# Fitting a nanobody to a TonB C-terminal domain

A glutamate in a loop lends a negative charge to a site otherwise rich in alanines, threonines and prolines. It belongs to the target, a TonB C-terminal domain-containing protein from Rhodothermales. Every structure and binding outcome here is a computed estimate rather than a measurement.

Target: MRPVLLALLFVPIVAAQTPSDPPPQADVEDDFWCYHEVQPDLVGGLAALQAAVAYPEDARAEGVEGQVIVQFLVEPDGSITEASVLRSPDERLSAAALHAVRQMTFTPGEQRGRPVVVRFAVPVTFRL

Starting nanobody: EVQLVESGGGLVQAGGSLRLSCVASGITPSKFTYAWYRQPPGNERDWVATISPKKPNYADSVKGRFTVSRDNAKNTLYLQMNSLEPEDTATYYCWDVIRRIWGQGTLVTVSS

Folding the sequences together gives this model.
Amino acid sequence: MRPVLLALLFVPIVAAQTPSDPPPQADVEDDFWCYHEVQPDLVGGLAALQAAVAYPEDARAEGVEGQVIVQFLVEPDGSITEASVLRSPDERLSAAALHAVRQMTFTPGEQRGRPVVVRFAVPVTFRL
Amino acid sequence: EVQLVESGGGLVQAGGSLRLSCVASGITPSKFTYAWYRQPPGNERDWVATISPKKPNYADSVKGRFTVSRDNAKNTLYLQMNSLEPEDTATYYCWDVIRRIWGQGTLVTVSS
């Protein structure tokens, strides 16, 4: 069930009113899409990601820390495509995070019992 | 139906080596992406290694000591375990990443 709550043109009016639930008004064509049954999951979890991360030596020497957010597509076979950085404190950390993420494997997302492409993002944390 | 059968476990002294095998039966859709996990007595399963068409990945605790490989003609995956330590004692499982299917497990006991 895919409801439509409001038109965007009315945003100022509604901002004061309604908490809450997902909206009930749908338009029709999209009512059959509820949600994924199974989400992608990183094989080996945080341990696998940490094992693949190489802290850039010059960034470490300068005390550069922070979190890089990497987005990508998880393909039906568990591989990753279209990896890019959404947010990063430092270009060297970005390069290291991309390299680590490209080595990862995910379980695929599923919908109606079939693997599907899913957009996903992970944080890669660099801390001294 | 796809099944995974591990073998090669047993009792070995610290410093020794073992090679585990995982035979996959049935039709595999395309990729040879599998993982090895282990479950120490009384603990949860821990990730050990992932084997994919490109590059294997290992947990830090086993890097340099464990190696994964495959024989496509036999549809078999291997985990070569060298320089075994008592902390490596566990039931070892292989896992089909795409189908989320676990094997039965093979027990490895490393004694001092």
């Amino acid at each position: 069930m895919r409801p439509v709550l409001l038109a965007l043109l009315f945003v100022p009016i509604v901002a004061a009113q309604t908490p809450s639930d997902p909206p009930p008004q749908a338009d029709v064509e999209d009512d059959f899409w509820c949600y994924h049954e199974v989400q992608p999951d990183l094989v080996g979890g945080l341990a696998a990601l940490q094992a693949a991360v190489a802290y850039p030596e010059d960034a470490r020497a300068e005390g550069v820390e922070g979190q890089v957010i990497v987005q990508f597509l998880v393909e039906p076979d568990g591989s990753i495509t279209e990896a890019s950085v959404l947010r990063s404190p430092d270009e060297r950390l970005s390069a290291a995070a991309l390299h680590a993420v490209r080595q990862m494997t995910f379980t695929p997302g599923e919908q109606r019992g079939r693997p599907v492409v899913v957009r996903f993002a992970v944080p890669v944390t660099f801390r001294l | 139906e796809v099944q995974l059968v591990e073998s090669g476990g047993g009792l070995v002294q610290a410093g020794g080596s073992l090679r585990l095998s995982c035979v996959a039966s049935g039709i595999t859709p395309s990729k040879f992406t599998y993982a090895w996990y282990r479950q120490p007595p009384g603990n949860e399963r821990d990730w050990v290694a992932t084997i994919s068409p490109k590059k294997p990945n290992y947990a830090d605790s086993v890097k340099g000591r464990f190696t994964v490989s495959r024989d496509n003609a036999k549809n078999t995956l291997y985990l070569q375990m060298n320089s075994l330590e008592p902390e490596d004692t566990a039931t070892y499982y292989c896992w089909d990443v795409i189908r989320r299917i676990w094997g039965q497990g093979t027990l490895v006991t490393v004694s001092s």

Numbering is sequential, with no antibody scheme. Initially, the binder's CDR3 loop meets that glutamate, target Glu110, and a patch around target Val43 and Thr107, while its framework lies against an alanine-rich helix. Each design substitutes binder residues in the incumbent, the best design so far.

## Design 1

What happens to target engagement with isoleucine in place of Lys55, arginine in place of Trp95 and isoleucine in place of Arg100?

It is probably far weaker, and no reliable pose emerges. In the incumbent, Trp95 rests on target Val43 and Thr107, while Arg100 forms a salt bridge to target Glu110 and hydrogen bonds to Thr107 and the Pro108 backbone. Charging a hydrophobic contact and stripping a charged one could each be costly. Lys55 only grazes target Gln103.

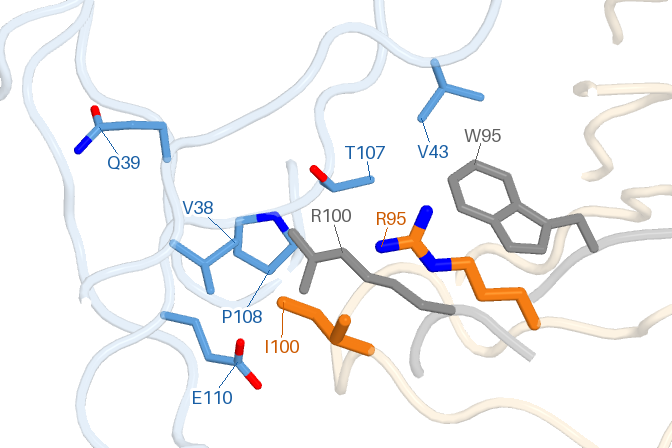
Isoleucine at 100 and arginine at 95 near target Val43, Thr107 and Glu110, with old side chains gray, new ones orange and target residues blue. In every panel, a dashed line is a polar contact in that particular model; the text follows the consensus of the predictions, so the two can differ.

## Design 2

Is binding preserved with isoleucine in place of both Thr50 and Tyr58, and valine in place of Arg100?

No, predicted binding falls sharply, leaving the pose uncertain. Thr50 and Tyr58 in CDR2 make only faint contacts, so suspicion falls on valine, which cannot reproduce arginine's salt bridge or side-chain hydrogen bonds.

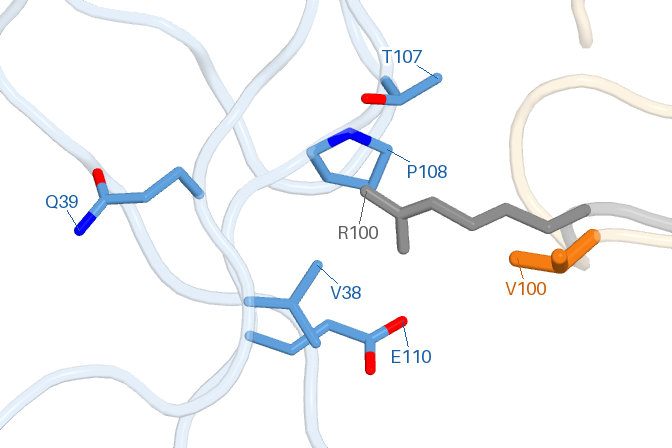
Valine at 100 near target Thr107, Pro108 and Glu110.

## Design 3

What outcome is expected from asparagine in place of Lys55 and methionine in place of both Asn57 and Tyr58?

Binding is likely improved, and this design becomes the incumbent. Asn57 only brushes the target, whereas Met57 settles against target Ala48, Ala52 and Gln103, plausibly because a flexible, nonpolar chain suits the small alanines. Asn55 has no lasting contact, and position 58 still skims target Ala51.

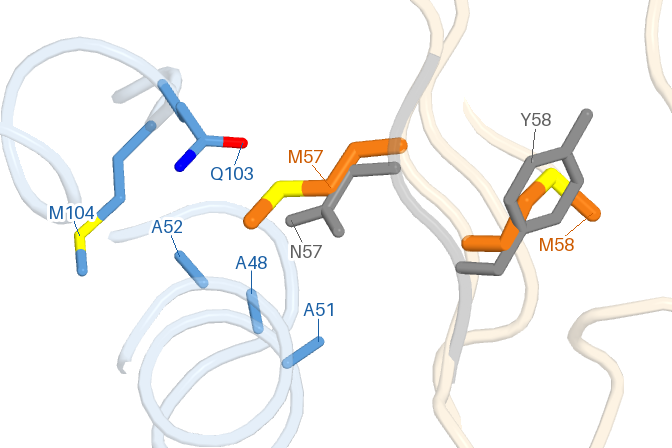
Methionines at 57 and 58 near target Ala48, Ala51, Ala52 and Gln103.

## Design 4

Does the nanobody bind less well with serine in place of Thr33, leucine in place of Pro53 and lysine in place of Arg100?

No, it is predicted to bind better, and all three substitutions carry forward. Lys100 gives up arginine's hydrogen bonds but keeps the salt bridge to target Glu110 and lies against Thr107. Ser33 in CDR1 loosens its hold on target Thr105, which binder Thr50 now engages, and Leu53 grazes target Asp77. No single substitution can claim the gain.

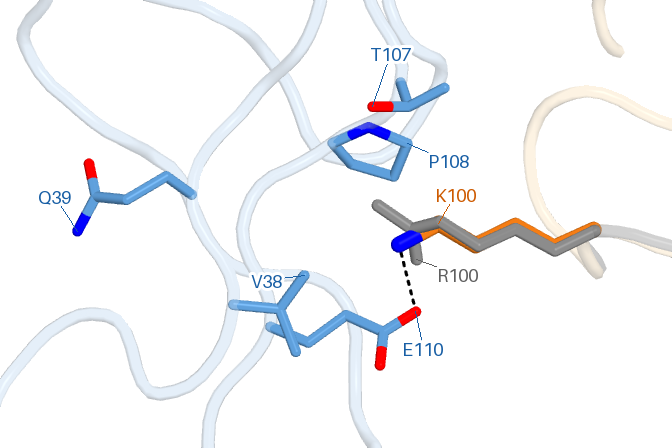
Lysine at 100 near target Thr107, Pro108 and Glu110.

## Design 5

How does engagement respond to tyrosine in place of both Val97 and Ile98, and valine in place of Lys100?

It is probably much weaker, with no dependable pose. Val97 normally fits against target Val43 and Thr107, and Ile98 against target Asp77 and Pro108. Two aromatic rings may crowd these spots, and the salt bridge is forfeited too.

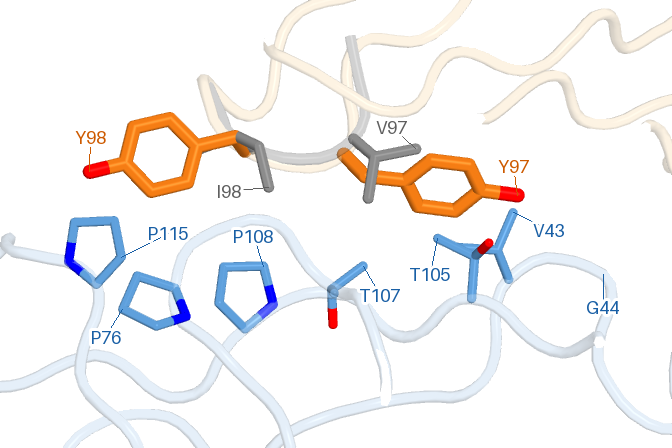
Tyrosines at 97 and 98 near target Val43, Thr107 and Pro108.

## Design 6

Does binding survive leucine in place of Ser52, asparagine in place of Leu53 and glutamine in place of Lys100?

No, it is predicted to drop steeply, and the pose is unresolved. Ser52 and Leu53 have only marginal contacts to lose. Glutamine is long and polar but neutral, hinting that polarity alone may not replace lysine beside target Glu110.

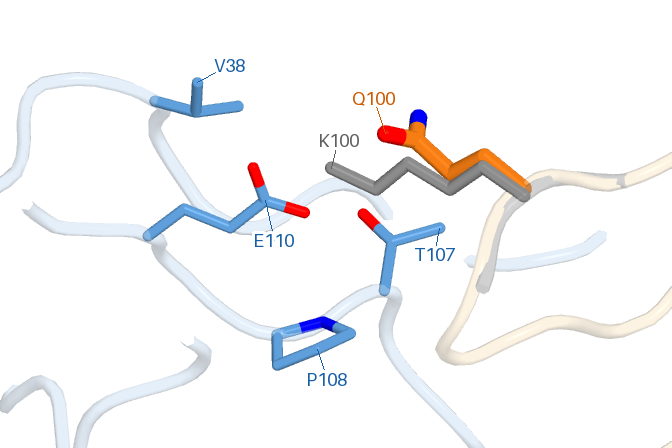
Glutamine at 100 near target Thr107 and Glu110.

## Design 7

What is the expected result of methionine in place of Phe32, alanine in place of Val97 and asparagine in place of Ile98?

Binding is likely impaired. Ala97 only skims target Val43, Thr107 and Pro108, and Asn98 trades isoleucine's packing for a hydrogen bond to the target's Asp77 backbone. That bond and a new contact from binder Thr50 to target Val43 apparently fail to repay the lost packing. Position 32 makes no stable contact either way.

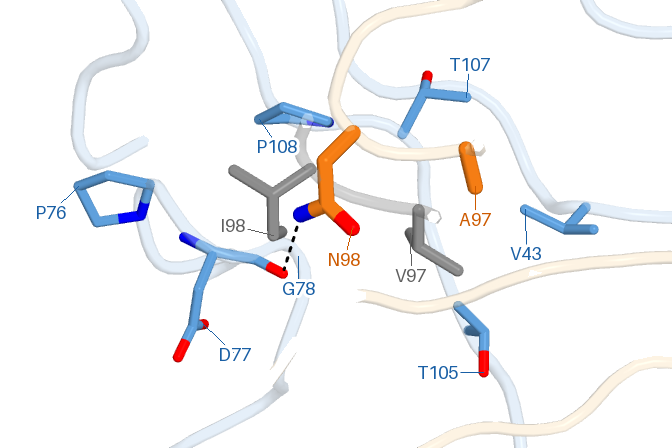
Alanine at 97 and asparagine at 98 near target Val43, Asp77 and Thr107.

## Design 8

Is binding weaker with tyrosine in place of Phe32, arginine in place of Leu53 and leucine in place of Lys100?

Yes, far weaker by prediction, without a trustworthy pose. Positions 32 and 53 contribute little direct contact in the incumbent, so the likeliest cause is leucine's inability to pair with target Glu110.

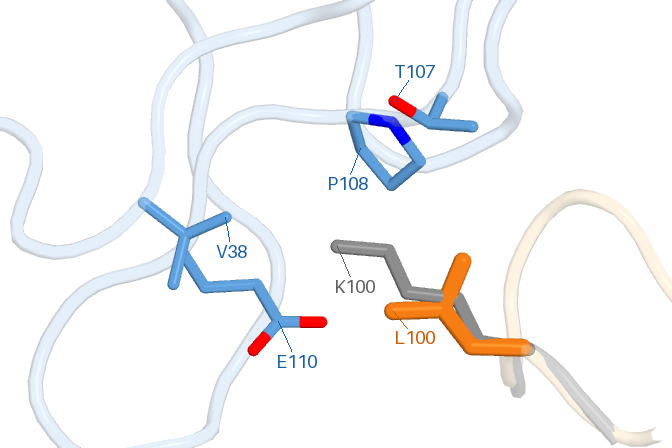
Leucine at 100 near target Thr107 and Glu110.

## Design 9

What follows for engagement from methionine in place of Phe32, serine in place of Ala35 and phenylalanine in place of Met58?

It is probably much weaker. Position 32 still has no stable contact, 35 still brushes target Val43, and 58 still brushes target Ala51. The contacts do not explain this loss.

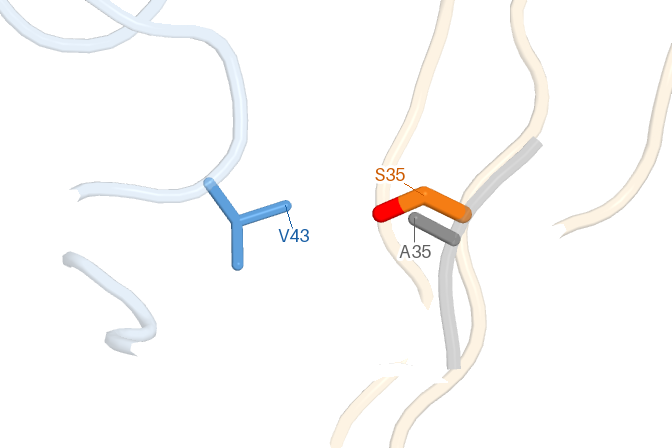
Serine at 35 near target Val43.

## Design 10

Is binding retained with leucine in place of both Trp95 and Val97, and arginine in place of Lys100?

No, predicted binding is greatly reduced, and the pose is unreliable. Arginine forms the salt bridge in the starting design, which points toward the leucines. Both are hydrophobic, so the patch at target Val43 and Thr107 seems to demand a particular shape as well.

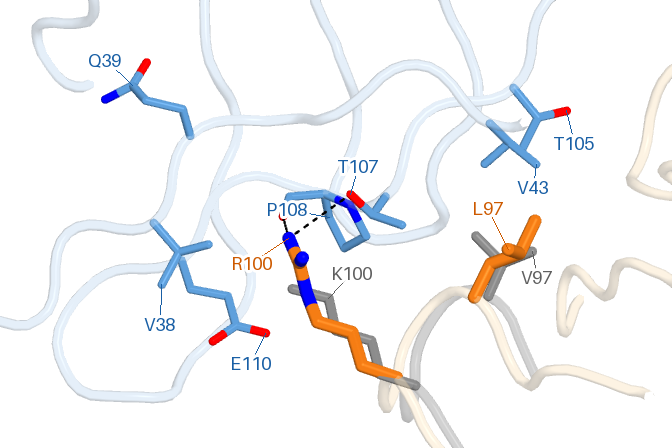
Leucine at 97 and arginine at 100 near target Val43, Thr107 and Glu110.

## Design 11

How is the nanobody expected to fare with methionine in place of Phe32, tyrosine in place of Val97 and valine in place of Ile98?

Binding is likely severely impaired, with no settled pose, even though Lys100 stays. Tyrosine may overfill the space by target Val43, and valine may under-fill that by target Pro108. Met32 also recurs in weaker designs and cannot be cleared.

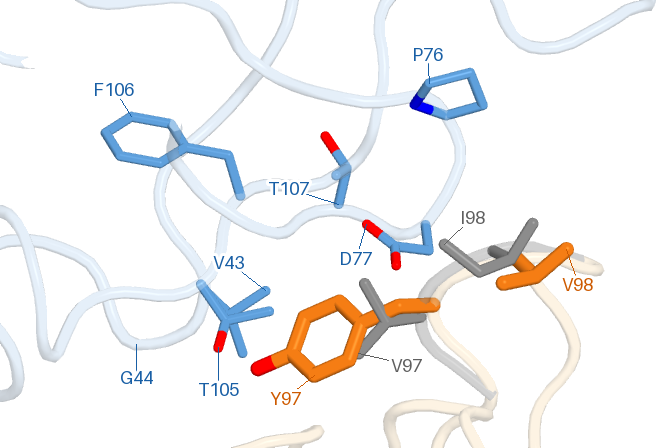
Tyrosine at 97 and valine at 98 near target Val43, Asp77 and Thr107.

## Design 12

Does binding suffer with leucine in place of Phe32, proline in place of Ser33 and glutamate in place of Lys100?

Yes, heavily by prediction, and no firm pose appears. Glutamate would put like charges together at target Glu110. Proline may also distort CDR1, where Ser33 lightly touches target Asp77 and Thr105.

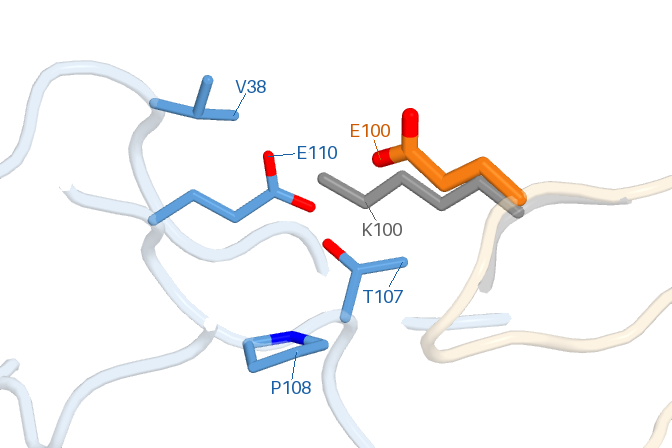
Glutamate at 100 near target Thr107 and Glu110.

## Design 13

What happens to engagement with isoleucine in place of Pro29, threonine in place of Pro56 and asparagine in place of Met57?

It is probably stronger, making this the incumbent. The restored Asn57 exchanges methionine's packing for a hydrogen bond to the target's Ala48 backbone. Binder Asn55 and Val97 gain contacts with target Gln103 and Thr105 respectively, while binder Trp47 loses one with target Ala51. Positions 29 and 56 make no lasting contact, but removing prolines may let the loops settle differently.

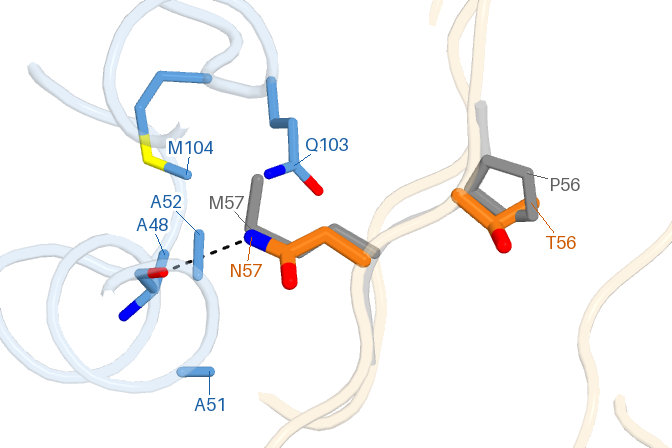
Threonine at 56 and asparagine at 57 near target Ala48, Ala52 and Gln103.

## Design 14

Is binding preserved with phenylalanine in place of Thr50, glycine in place of Ser52 and leucine in place of Ile98?

No, it is predicted to fall sharply, with the pose in doubt. Thr50 sits against target Thr105, where a ring may not fit. Glycine could loosen CDR2, and leucine's different branching could disturb the packing on target Asp77 and Pro108.

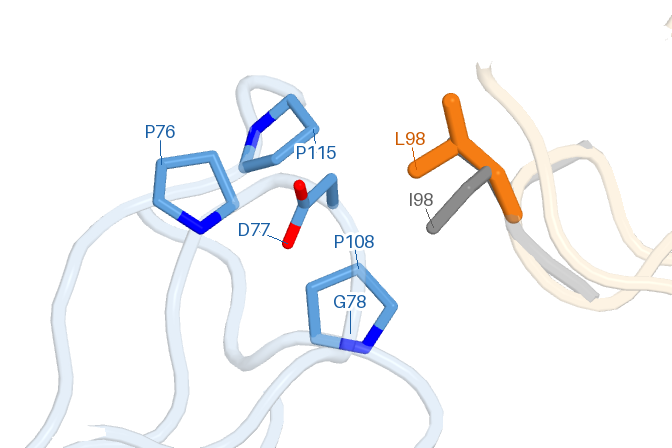
Leucine at 98 near target Asp77 and Pro108.

## Design 15

What outcome is expected from aspartate in place of Thr28, asparagine in place of Ser52 and tyrosine in place of Met58?

Binding is likely comparable, and the incumbent stays. Asn52 turns a faint touch on target Thr105 into a hydrogen bond, but binder Asn57 loses its bond to target Ala48, so the two may cancel. Position 28 remains without stable contact, and 58 still grazes target Ala51.

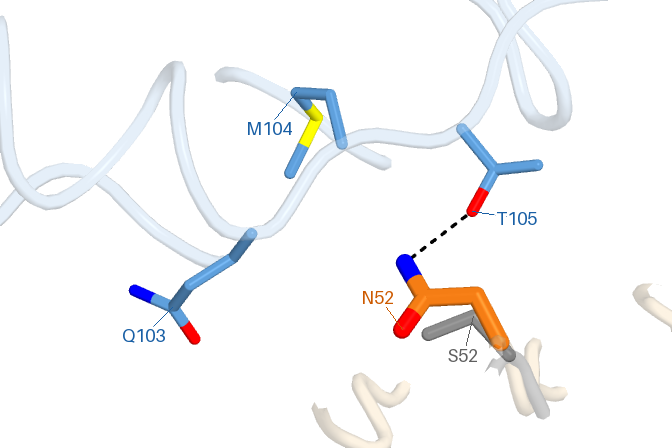
Asparagine at 52 near target Gln103, Met104 and Thr105.

## Design 16

Does the nanobody bind less well with glycine in place of Thr50, glutamine in place of Asn55 and glycine in place of Trp95?

Yes, predicted binding is far poorer, and the pose is undetermined. The glycines delete the side chains covering target Thr105, Val43 and Thr107, probably a greater disruption than lengthening the amide beside target Gln103.

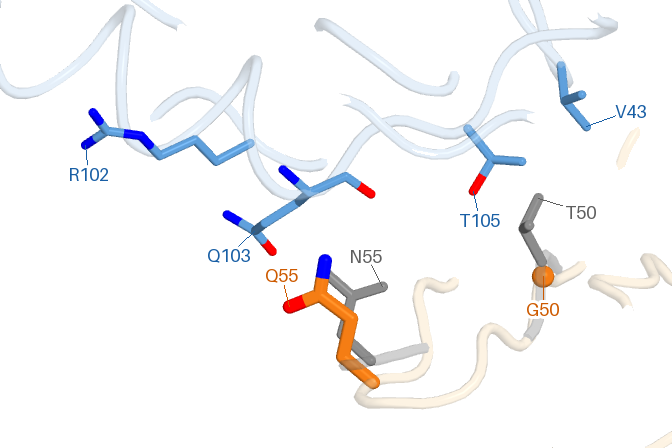
Glycine at 50 and glutamine at 55 near target Gln103 and Thr105.

## Design 17

How does engagement change with tyrosine in place of Thr50, histidine in place of Trp95 and threonine in place of Ile98?

It is probably much weaker, with no credible pose. Tyrosine may crowd target Thr105, while histidine and threonine offer smaller, more polar surfaces to target Val43 and Pro108.

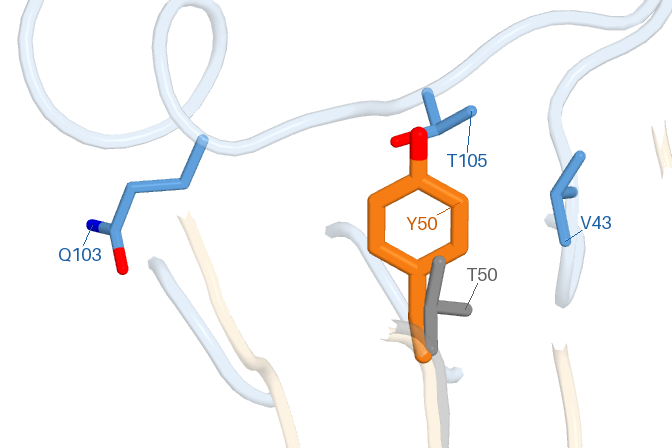
Tyrosine at 50 near target Val43, Gln103 and Thr105.

## Design 18

Does binding hold with histidine in place of Ser52 and leucine in place of both Asn55 and Lys100?

No, a large drop is predicted, and the pose is unclear. Lys100 in this incumbent lies on target Thr107 without a clear salt bridge, though its charge may still suit the area. Added bulk near target Thr105 or the lost amide beside target Gln103 could also matter.

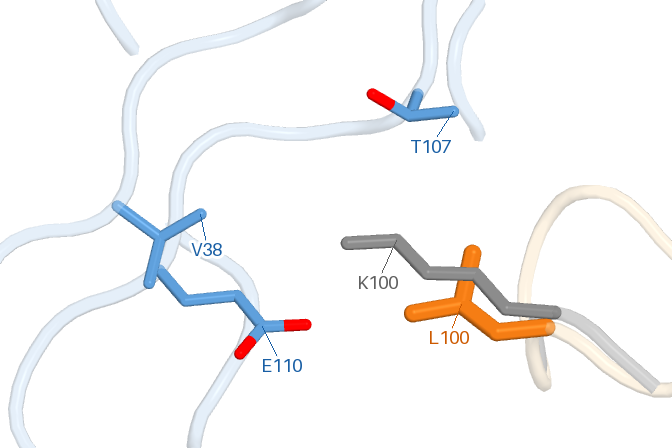
Leucine at 100 near target Val38, Thr107 and Glu110.

## Design 19

What is the expected effect of aspartate in place of Thr50, threonine in place of Ile98 and tyrosine in place of Lys100?

Binding is likely badly impaired, with no reliable pose. Aspartate risks burying a charge against target Thr105, threonine offers target Pro108 less nonpolar surface, and tyrosine removes the positive charge near target Glu110.

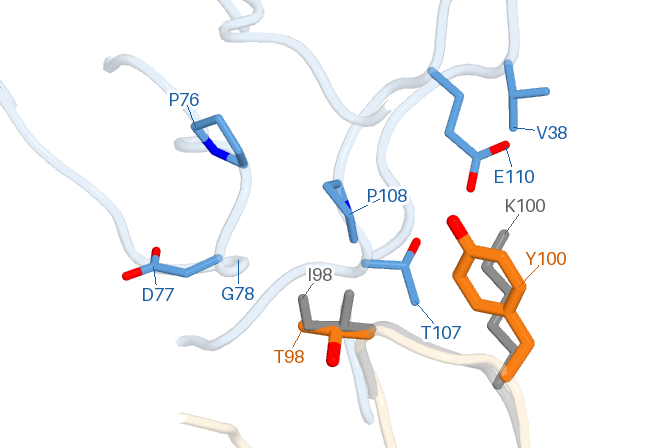
Threonine at 98 and tyrosine at 100 near target Asp77, Pro108 and Glu110.

## What this target wants

Design 13 is best overall, with a confidently modelled interface and much better predicted binding than the start. It carries Ile29, Ser33, Leu53, Asn55, Thr56, Met58 and Lys100.

Final nanobody: EVQLVESGGGLVQAGGSLRLSCVASGITISKFSYAWYRQPPGNERDWVATISLKNTNMADSVKGRFTVSRDNAKNTLYLQMNSLEPEDTATYYCWDVIRKIWGQGTLVTVSS

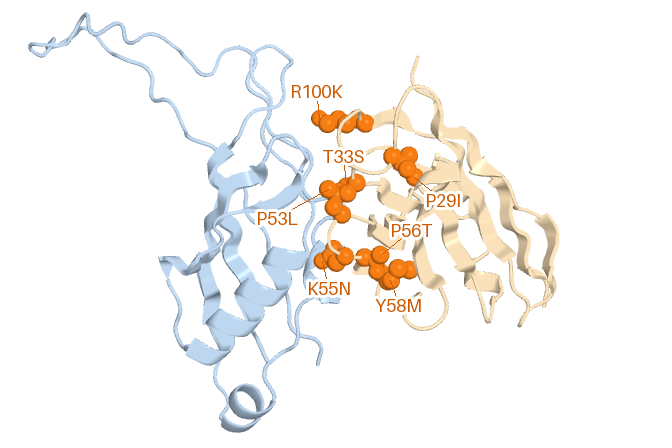
The final complex, with the target pale blue, the binder pale orange and side chains that differ from the start as orange spheres.

The predictions favor keeping binder Trp95, Val97 and Ile98 as a closely fitted hydrophobic group over target Val43, Thr107, Pro108 and Asp77. They also favor lysine or arginine at 100, near target Glu110, although the final model shows only packing on Thr107.

In CDR2, they favor compact Thr50 against target Thr105 and Asn55 against target Gln103. Position 57 accepts methionine's packing or asparagine's hydrogen bond. The framework contacts are never varied: Tyr37 and Lys63 bond to the target backbone at Gly44 and Ala51, while Trp47 and Asp60 lie against the alanine-rich helix.

The predictions disfavor a neutral or acidic residue at 100, reshaping 95, 97 or 98, and rings, glycine or aspartate at 50. Because substitutions always come in threes, each of these preferences remains an inference.